Editing a minibinder against a Methanobacterium ArsR-type protein

The surface covered by this minibinder lay mostly along the target's last helix, where hydrophobic side chains sit among glutamates and amides, and extended to a neighbouring helix end and loop. The target was an HTH arsR-type domain-containing protein from Methanobacterium, possibly represented here by just one domain.

Target sequence: MTVVLRELLGDSTKLSVLEELIERWGEPLTVDEIASISEVPVDVARDHLRELEAIGIVVASDEKYTLNKRDERAKALQILENEEYVRIAENSLKS

Starting binder: MSEAQKQQLVAIKLLEKNARIAAEQEELTPAQERVIKKIKELKEAVEKAVDDSELEELYKKLREVNSAFNEVFVLN

Modelled complex:
């Protein structure tokens, strides 16, 4: 798992959980799947997902979570993640 | 495969994955289909690249394709 936004936002388990949903724009995942992919303990992932749902950037349905595609903050995060991948590609040209 | 080539492919494959997810959820617009074609063409070109000069030119295309993806898949 790669946390591509860490240079901008710092390392945290909340960022690891959120970034898995950003990279899977619209794909619903269970807490267990998110915890496994992000390499975060299940109870920690669950708490983060509840917090993200509470502020509306993540939505829950049928015990699965997805990024809220209609939220302007979620759209901004998608663009930011894509820009970081492109920046990393540029940096590898300079090596 | 060079590190530059690998990192360009990482970025391209992310765009490709997200376009595929969008296609599974609803019918794509013609603008979205054109961007998917550009992603596929760019991916093939980066896979075939043999030197850094080619990768520098393809990086410019990656920036254009990334911007087009954001416009028609994310901001839309």
């Amino acid at each position: 798992m790669t946390v591509v936004l860490r240079e901008l936002l710092g390392d945290s388990t909340k960022l690891s959980v959120l970034e898995e949903l950003i990279e899977r724009w619209g794909e619903p995942l269970t807490v267990d799947e998110i915890a496994s992919i992000s390499e975060v303990p299940v109870d920690v992932a669950r708490d983060h997902l509840r917090e993200l749902e509470a502020i509306g950037i993540v939505v829950a349905s049928d015990e699965k979570y997805t990024l809220n595609k209609r939220d302007e903050r979620a759209k901004a995060l998608q663009i930011l993640e894509n820009e970081e991948y492109v920046r990393i590609a540029e940096n590898s040209l300079k090596s | 495969m060079s590190e530059a080539q690998k990192q360009q492919l990482v970025a391209i494959k992310l765009l490709e994955k997200n376009a595929r997810i969008a296609a599974e959820q609803e019918e794509l617009t013609p603008a979205q289909e054109r961007v998917i074609k550009k992603i596929k063409e760019l991916k093939e070109a980066v896979e075939k690249a043999v030197d850094d000069s080619e990768l520098e030119e393809l990086y410019k295309k990656l920036r254009e394709v990334n911007s087009a993806f954001n416009e028609v898949f994310v901001l839309n």

The 76-residue binder met this surface with its first and third helices. All structures and outcomes here were computed by prediction, and none was measured. Each variant was made from the best design so far, called the parent, and compared with it.

The first variant was L75->R, near the end of binder helix 3, where the leucine rested against target I79. The edit was predicted to be neutral and was not kept. Arginine still lay against I79, so its hydrocarbon stem may have stood in for leucine.

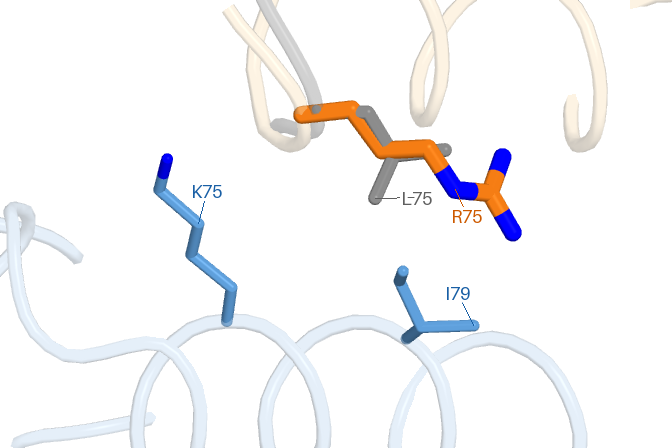
Binder L75->R near target K75 and I79, with the old side chain gray, the new one orange and target residues blue. Only one of the repeated predictions is pictured each time, with dashes for its possible hydrogen bonds; the discussion ignores those that don't recur across predictions.

Next came A4->Q/I21->M/E56->Q. In helix 1, A4 sat against target S92 and L93, and I21 grazed target R24, W25 and E27; in helix 3, E56 just reached target L93. This variant ranked worse. M21 and Q56 settled more fully onto those same neighbours, and Q4 added hydrogen bonds to the target backbone at A89 and L93. The added contacts did not explain the decline.

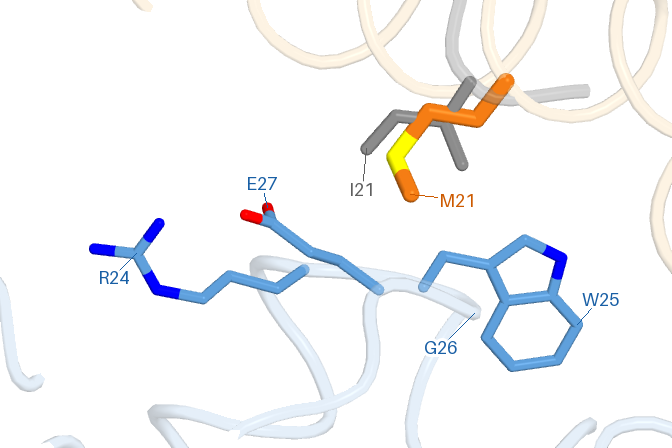
Binder I21->M beside target R24, W25, G26 and E27.

In Q7->R/A11->G/Q25->E/V46->I, the original Q7 lay against target I88, A89 and S92, and A11 against target Y85. The loop residue Q25 hydrogen-bonded to target K69 and the G26 backbone, while V46 in helix 2 had no stable contact. The modelled interface deteriorated sharply. R7 kept the same neighbours, E25 exchanged the hydrogen bonds for a salt bridge to K69, and G11 hardly reached Y85. Glycine removes a methyl group and tends to destabilize helices, making it a plausible but unproven cause.

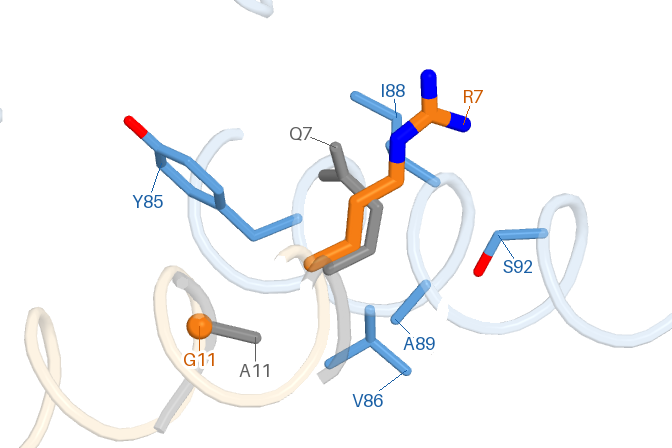
Binder Q7->R/A11->G facing target Y85, I88, A89 and S92.

A4->L changed only the alanine that met target S92 and L93. It was predicted to impair binding severely, although leucine touched the same residues. Together with the earlier glutamine variant, this suggested that a larger side chain fitted poorly here in the starting design.

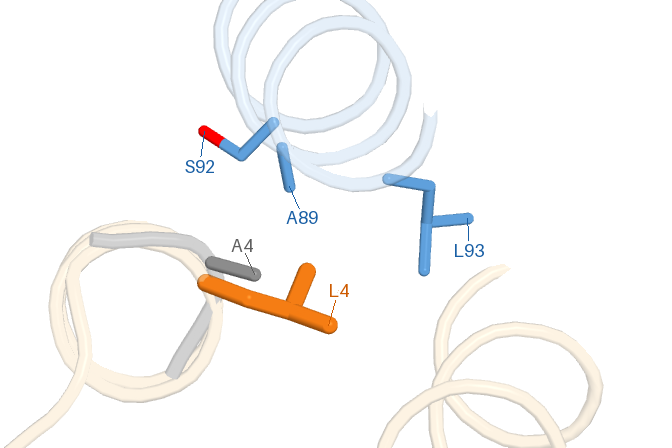
Binder A4->L next to target A89, S92 and L93.

L55->Y replaced a helix 3 leucine in glancing contact with target L93. The ranking was essentially unchanged, and the starting design remained the parent. Both the tyrosine and binder Q7 now leaned on L93, so extra contact at this end of the target seemed to be worth little.

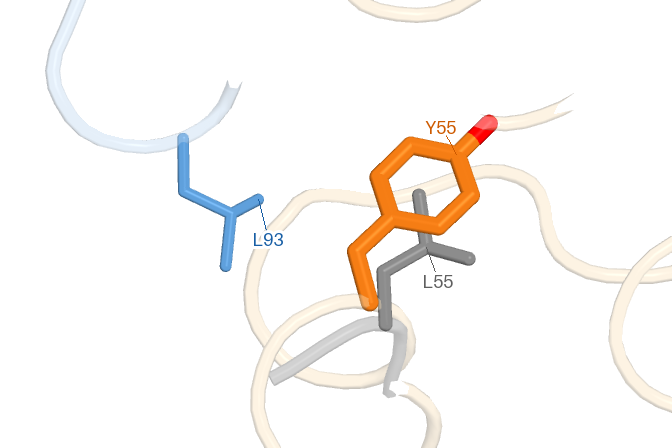
Binder L55->Y alongside target L93.

L14->A/N18->S/R63->A/L75->F involved both contacting helices. L14 rested on target E23 and Y85, and L75 on target I79. More faintly, N18 touched target E23, W25 and Q78, and R63 touched target V86 and E90. The combination was predicted to be deleterious. A14 and S18 no longer reached E23, A63 had no lasting contact, and binder V74 lost target Q78, while F75 stayed on I79. Shortening several side chains at once may have thinned the interface.

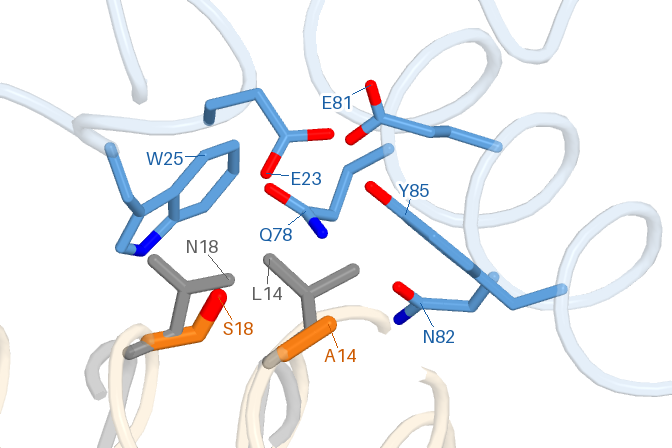
Binder L14->A/N18->S among target E23, W25, Q78, N82 and Y85.

L15->Q/F69->E/V74->I altered L15 and F69, which both brushed target N82, and V74, which nestled against target K75, Q78 and I79. The variant ranked far worse. The binder could not be placed reliably, leaving no new contacts to interpret. One possibility is that polar replacements for leucine and phenylalanine disturbed the packing between the binder's own helices.

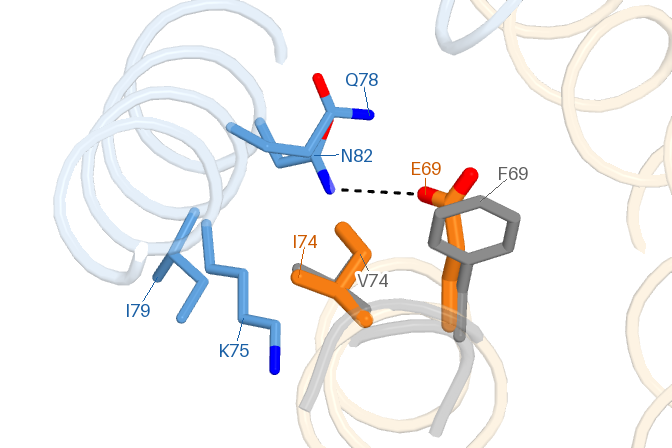
Binder F69->E/V74->I with target K75, Q78, I79 and N82.

The next variant was A11->E/I21->V/Y59->R. A11 met target Y85, and I21 skimmed target R24, W25 and E27. Y59, in helix 3, lay across target V86, A89, E90 and L93 and hydrogen-bonded to E90. These edits were predicted to be strongly deleterious, and the binder's position on the target became uncertain. Putting charges against largely hydrophobic patches may have been costly, but the edits' separate effects were unknown.

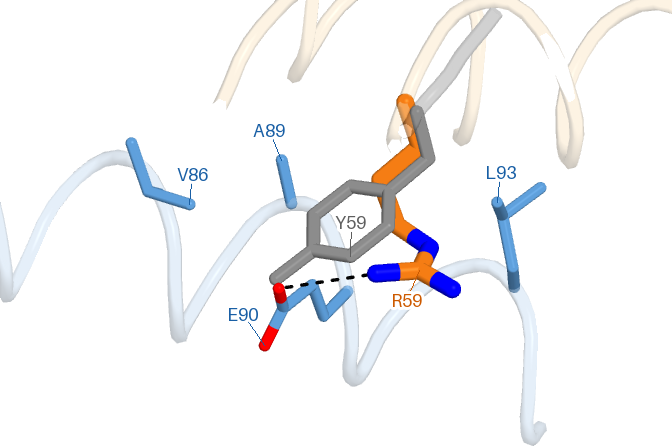
Binder Y59->R with target V86, A89, E90 and L93.

E24->R reversed the charge of a residue at the end of helix 1 that had no consistent contact with the target. The modelled interface improved, and this variant became the parent. The new arginine hydrogen-bonded to the backbone of target W25 and G26 and lay against target E27. Its length and hydrogen-bond donors probably suited the loop's carbonyls, and a positive charge should sit more comfortably near E27.

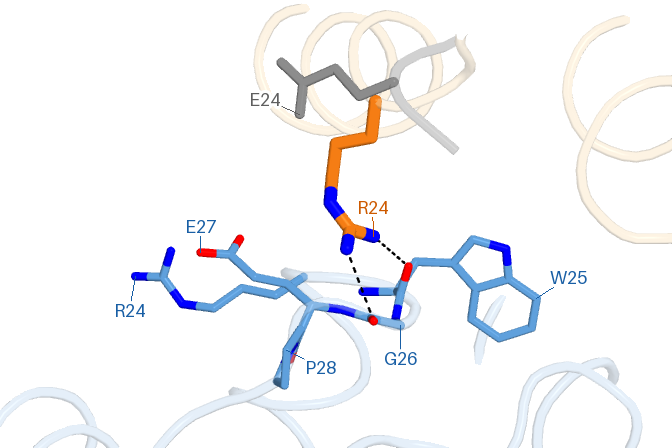
Binder E24->R beside target R24, W25, G26, E27 and P28.

On that parent came Q7->W/K13->L/L62->F. Q7 contacted target I88 and S92, K13 grazed target Y85, and L62 in helix 3 sat on target V86. The set was predicted to impair binding and was dropped. W7 met target A89 and L93 instead, L13 made only faint contacts, and F62 stayed on V86. Binder N18 lost a hydrogen bond to target N82, and binder R63 a salt bridge to target E83. Despite gains elsewhere, the larger rings may have shifted the helices away from these polar partners.

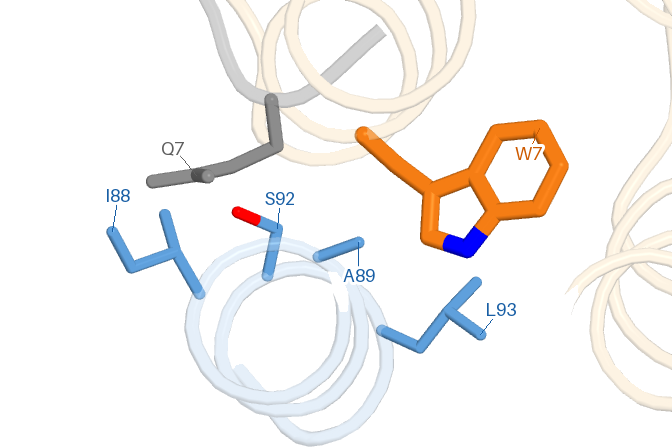
Binder Q7->W near target I88, A89, S92 and L93.

K6->Y/K13->R/L14->N lay entirely in helix 1. K6 had no regular partner, K13 lightly touched target Y85, and L14 now rested on target N82 and Y85. This variant was predicted to be beneficial and became the parent. The binder shifted, and N14 hydrogen-bonded to N82 while staying against Y85. Binder A4 and A11 regained packing, whereas binder V10 and K17 lost contacts. Neither Y6 nor R13 engaged the target steadily, so the amide pairing at position 14 was an appealing explanation, though it was not tested alone.

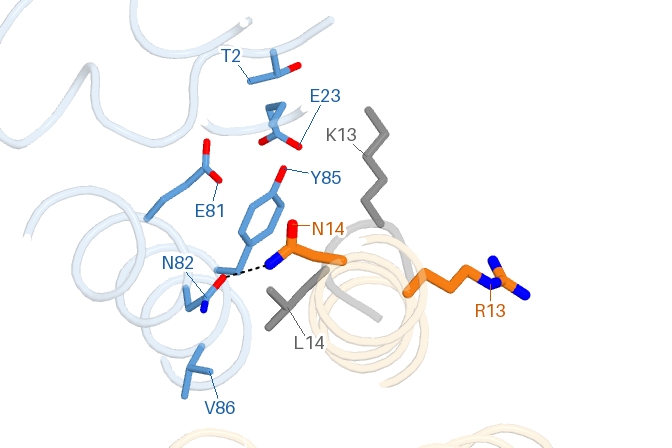
Binder K13->R/L14->N with target T2, E23, N82 and Y85.

In Q7->R/L9->S/I36->A/A45->K, only Q7 had stable target contacts, with I88, A89 and S92; L9 belonged to helix 1, and I36 and A45 to helix 2. The edits were predicted to improve binding, and all were carried forward. With another shift of the binder, R7 lay on target A89 and hydrogen-bonded to its backbone. Binder Y6 and V10 met target I88, and binder R13 bonded to the backbone of target T2, while binder A4 and A11 lost their packing. Q7->R had also appeared in a much poorer variant, so the gain probably depended on the accompanying edits or the changed parent.

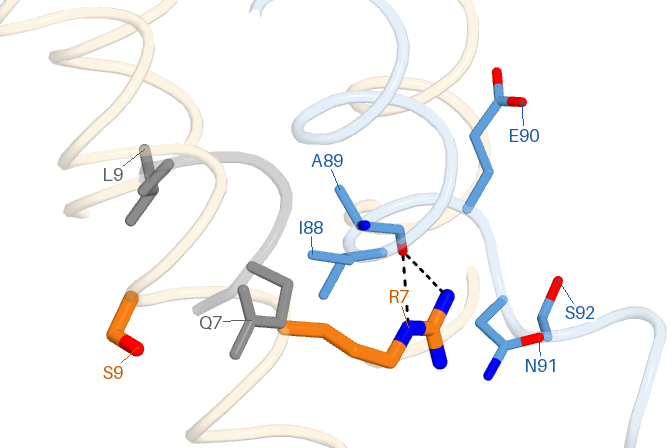
Binder Q7->R/L9->S by target I88, A89, E90, N91 and S92.

E3->L/Y6->L/K17->F followed, again in helix 1. E3 had no persistent contact, and Y6 leaned on target I88. K17 lay against target E23, hydrogen-bonded to target Q78 and N82, and formed a salt bridge with target E81. The result ranked far worse than the parent. F17 touched target E23 and R24 but could not supply those polar bonds. L3 scarcely reached target S92, L6 left I88, and binder R7 and R13 lost their bonds to the target backbone. Removing the lysine's network was a likely contributor, though losing the tyrosine could also have mattered.

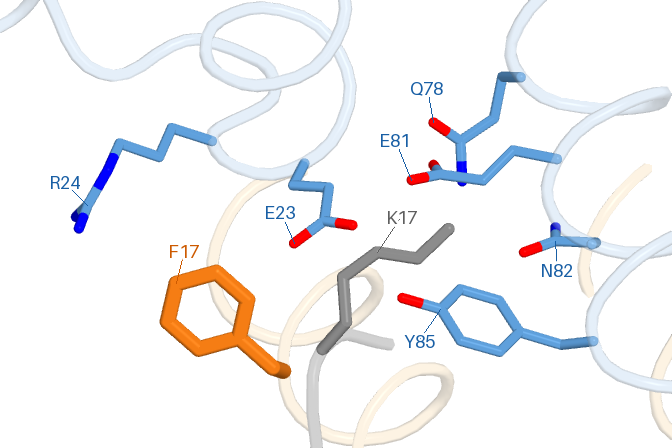
Binder K17->F among target E23, R24, Q78, E81 and N82.

Y59->F removed the hydroxyl from the helix 3 tyrosine, which in this parent rested on target A89 and E90. The modelled interface was about as good as before, and the parent stayed. Phenylalanine preserved both contacts, suggesting that the hydroxyl added little.

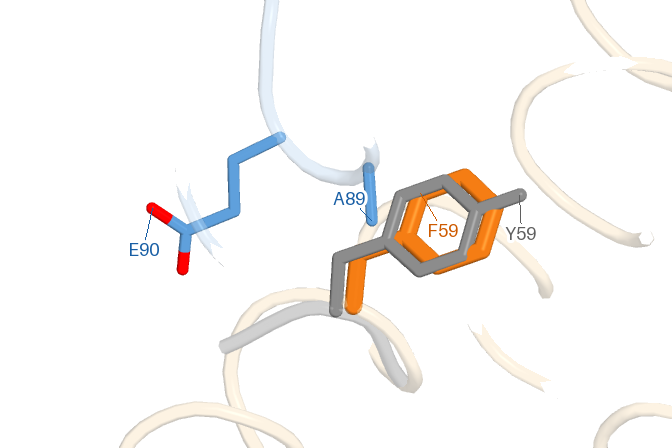
Binder Y59->F against target A89 and E90.

R63->A shortened a helix 3 arginine that formed salt bridges with target E83 and E90 and touched target V86. The edit was predicted to be neutral and was not adopted. Alanine kept only the V86 contact. The salt bridges may have offered little net benefit, as often happens when water competes for surface charges.

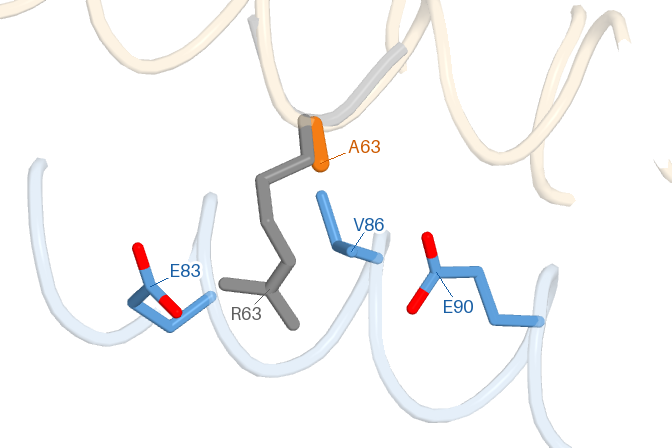
Binder R63->A opposite target E83, V86 and E90.

Y59->E put an acid in place of the ring lying on target A89 and E90. It ranked about level with the parent, which was retained. Glutamate kept both neighbours despite sharing E90's charge, so this parent apparently did not need an aromatic residue there.

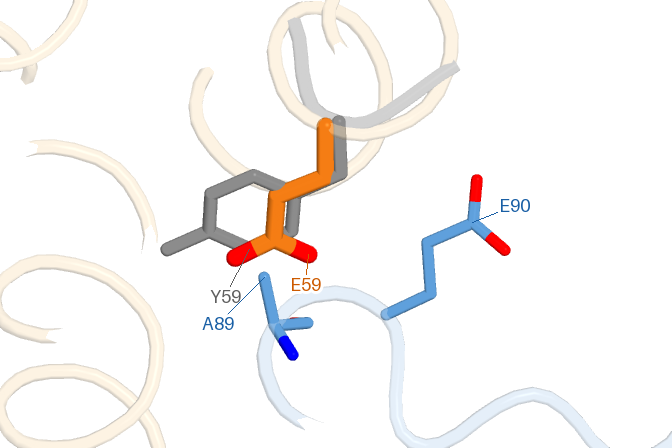
Binder Y59->E next to target A89 and E90.

V74->M lengthened the helix 3 valine seated against target W25, K75 and Q78. The modelled interface deteriorated, and the edit was discarded. Methionine kept those contacts and added target I79, and binder I21 reached target Q78, but binder N66 lost its hydrogen bond to the backbone of target N82. The longer side chain may have nudged helix 3 out of its preferred position.

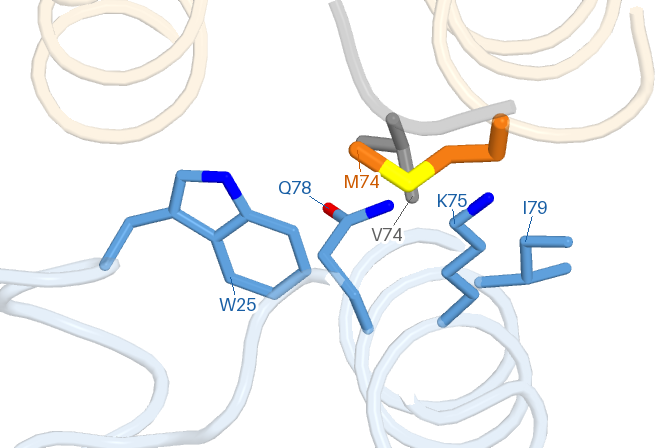
Binder V74->M amid target W25, K75, Q78 and I79.

The best design overall carried K6->Y/Q7->R/L9->S/K13->R/L14->N/E24->R/I36->A/A45->K. It ranked far better than the start, and its interface was predicted with confidence.

Final binder: MSEAQYRQSVAIRNLEKNARIAARQEELTPAQERVAKKIKELKEKVEKAVDDSELEELYKKLREVNSAFNEVFVLN

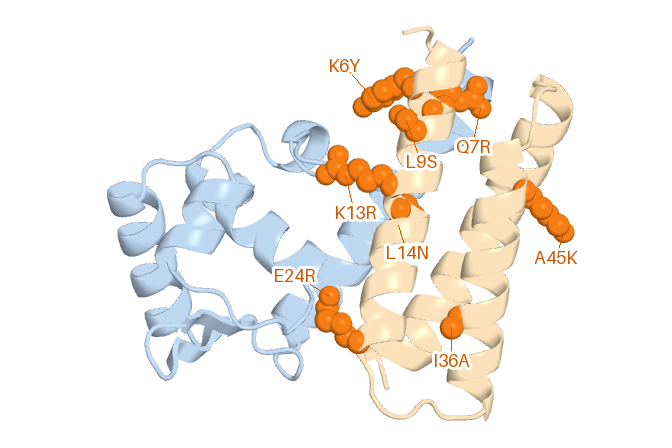
The whole final complex, with the target pale blue, the binder pale orange and side chains that differ from the start as orange spheres.

Against this target, the predictions favored a polar centre flanked by close packing. At the centre, the binder amides N14, N18, N66 and N70 hydrogen-bonded to target N82, while binder K17 linked target Q78, E81 and N82. Long, positive side chains at binder positions 7, 13 and 24 reached the target backbone, although only the arginine at 24 was shown to help on its own. The flanks used hydrophobic and aromatic binder residues: Y6 and V10 on the target's Y85 and I88 patch, I21 on target W25, L62 on target V86, and a compact valine at 74 beside target W25, K75 and Q78.

Binder positions 55, 59, 63 and 75 tolerated the single edits tried. The predictions disfavored methionine at 74 and, in the starting design, leucine at 4. Less certainly, since the edits came in groups, they argued against replacing K17 with a hydrophobe, putting glycine or glutamate at 11, or making L15 and F69 polar. Adding bulk simply to touch more of the target did not reliably improve the modelled interface.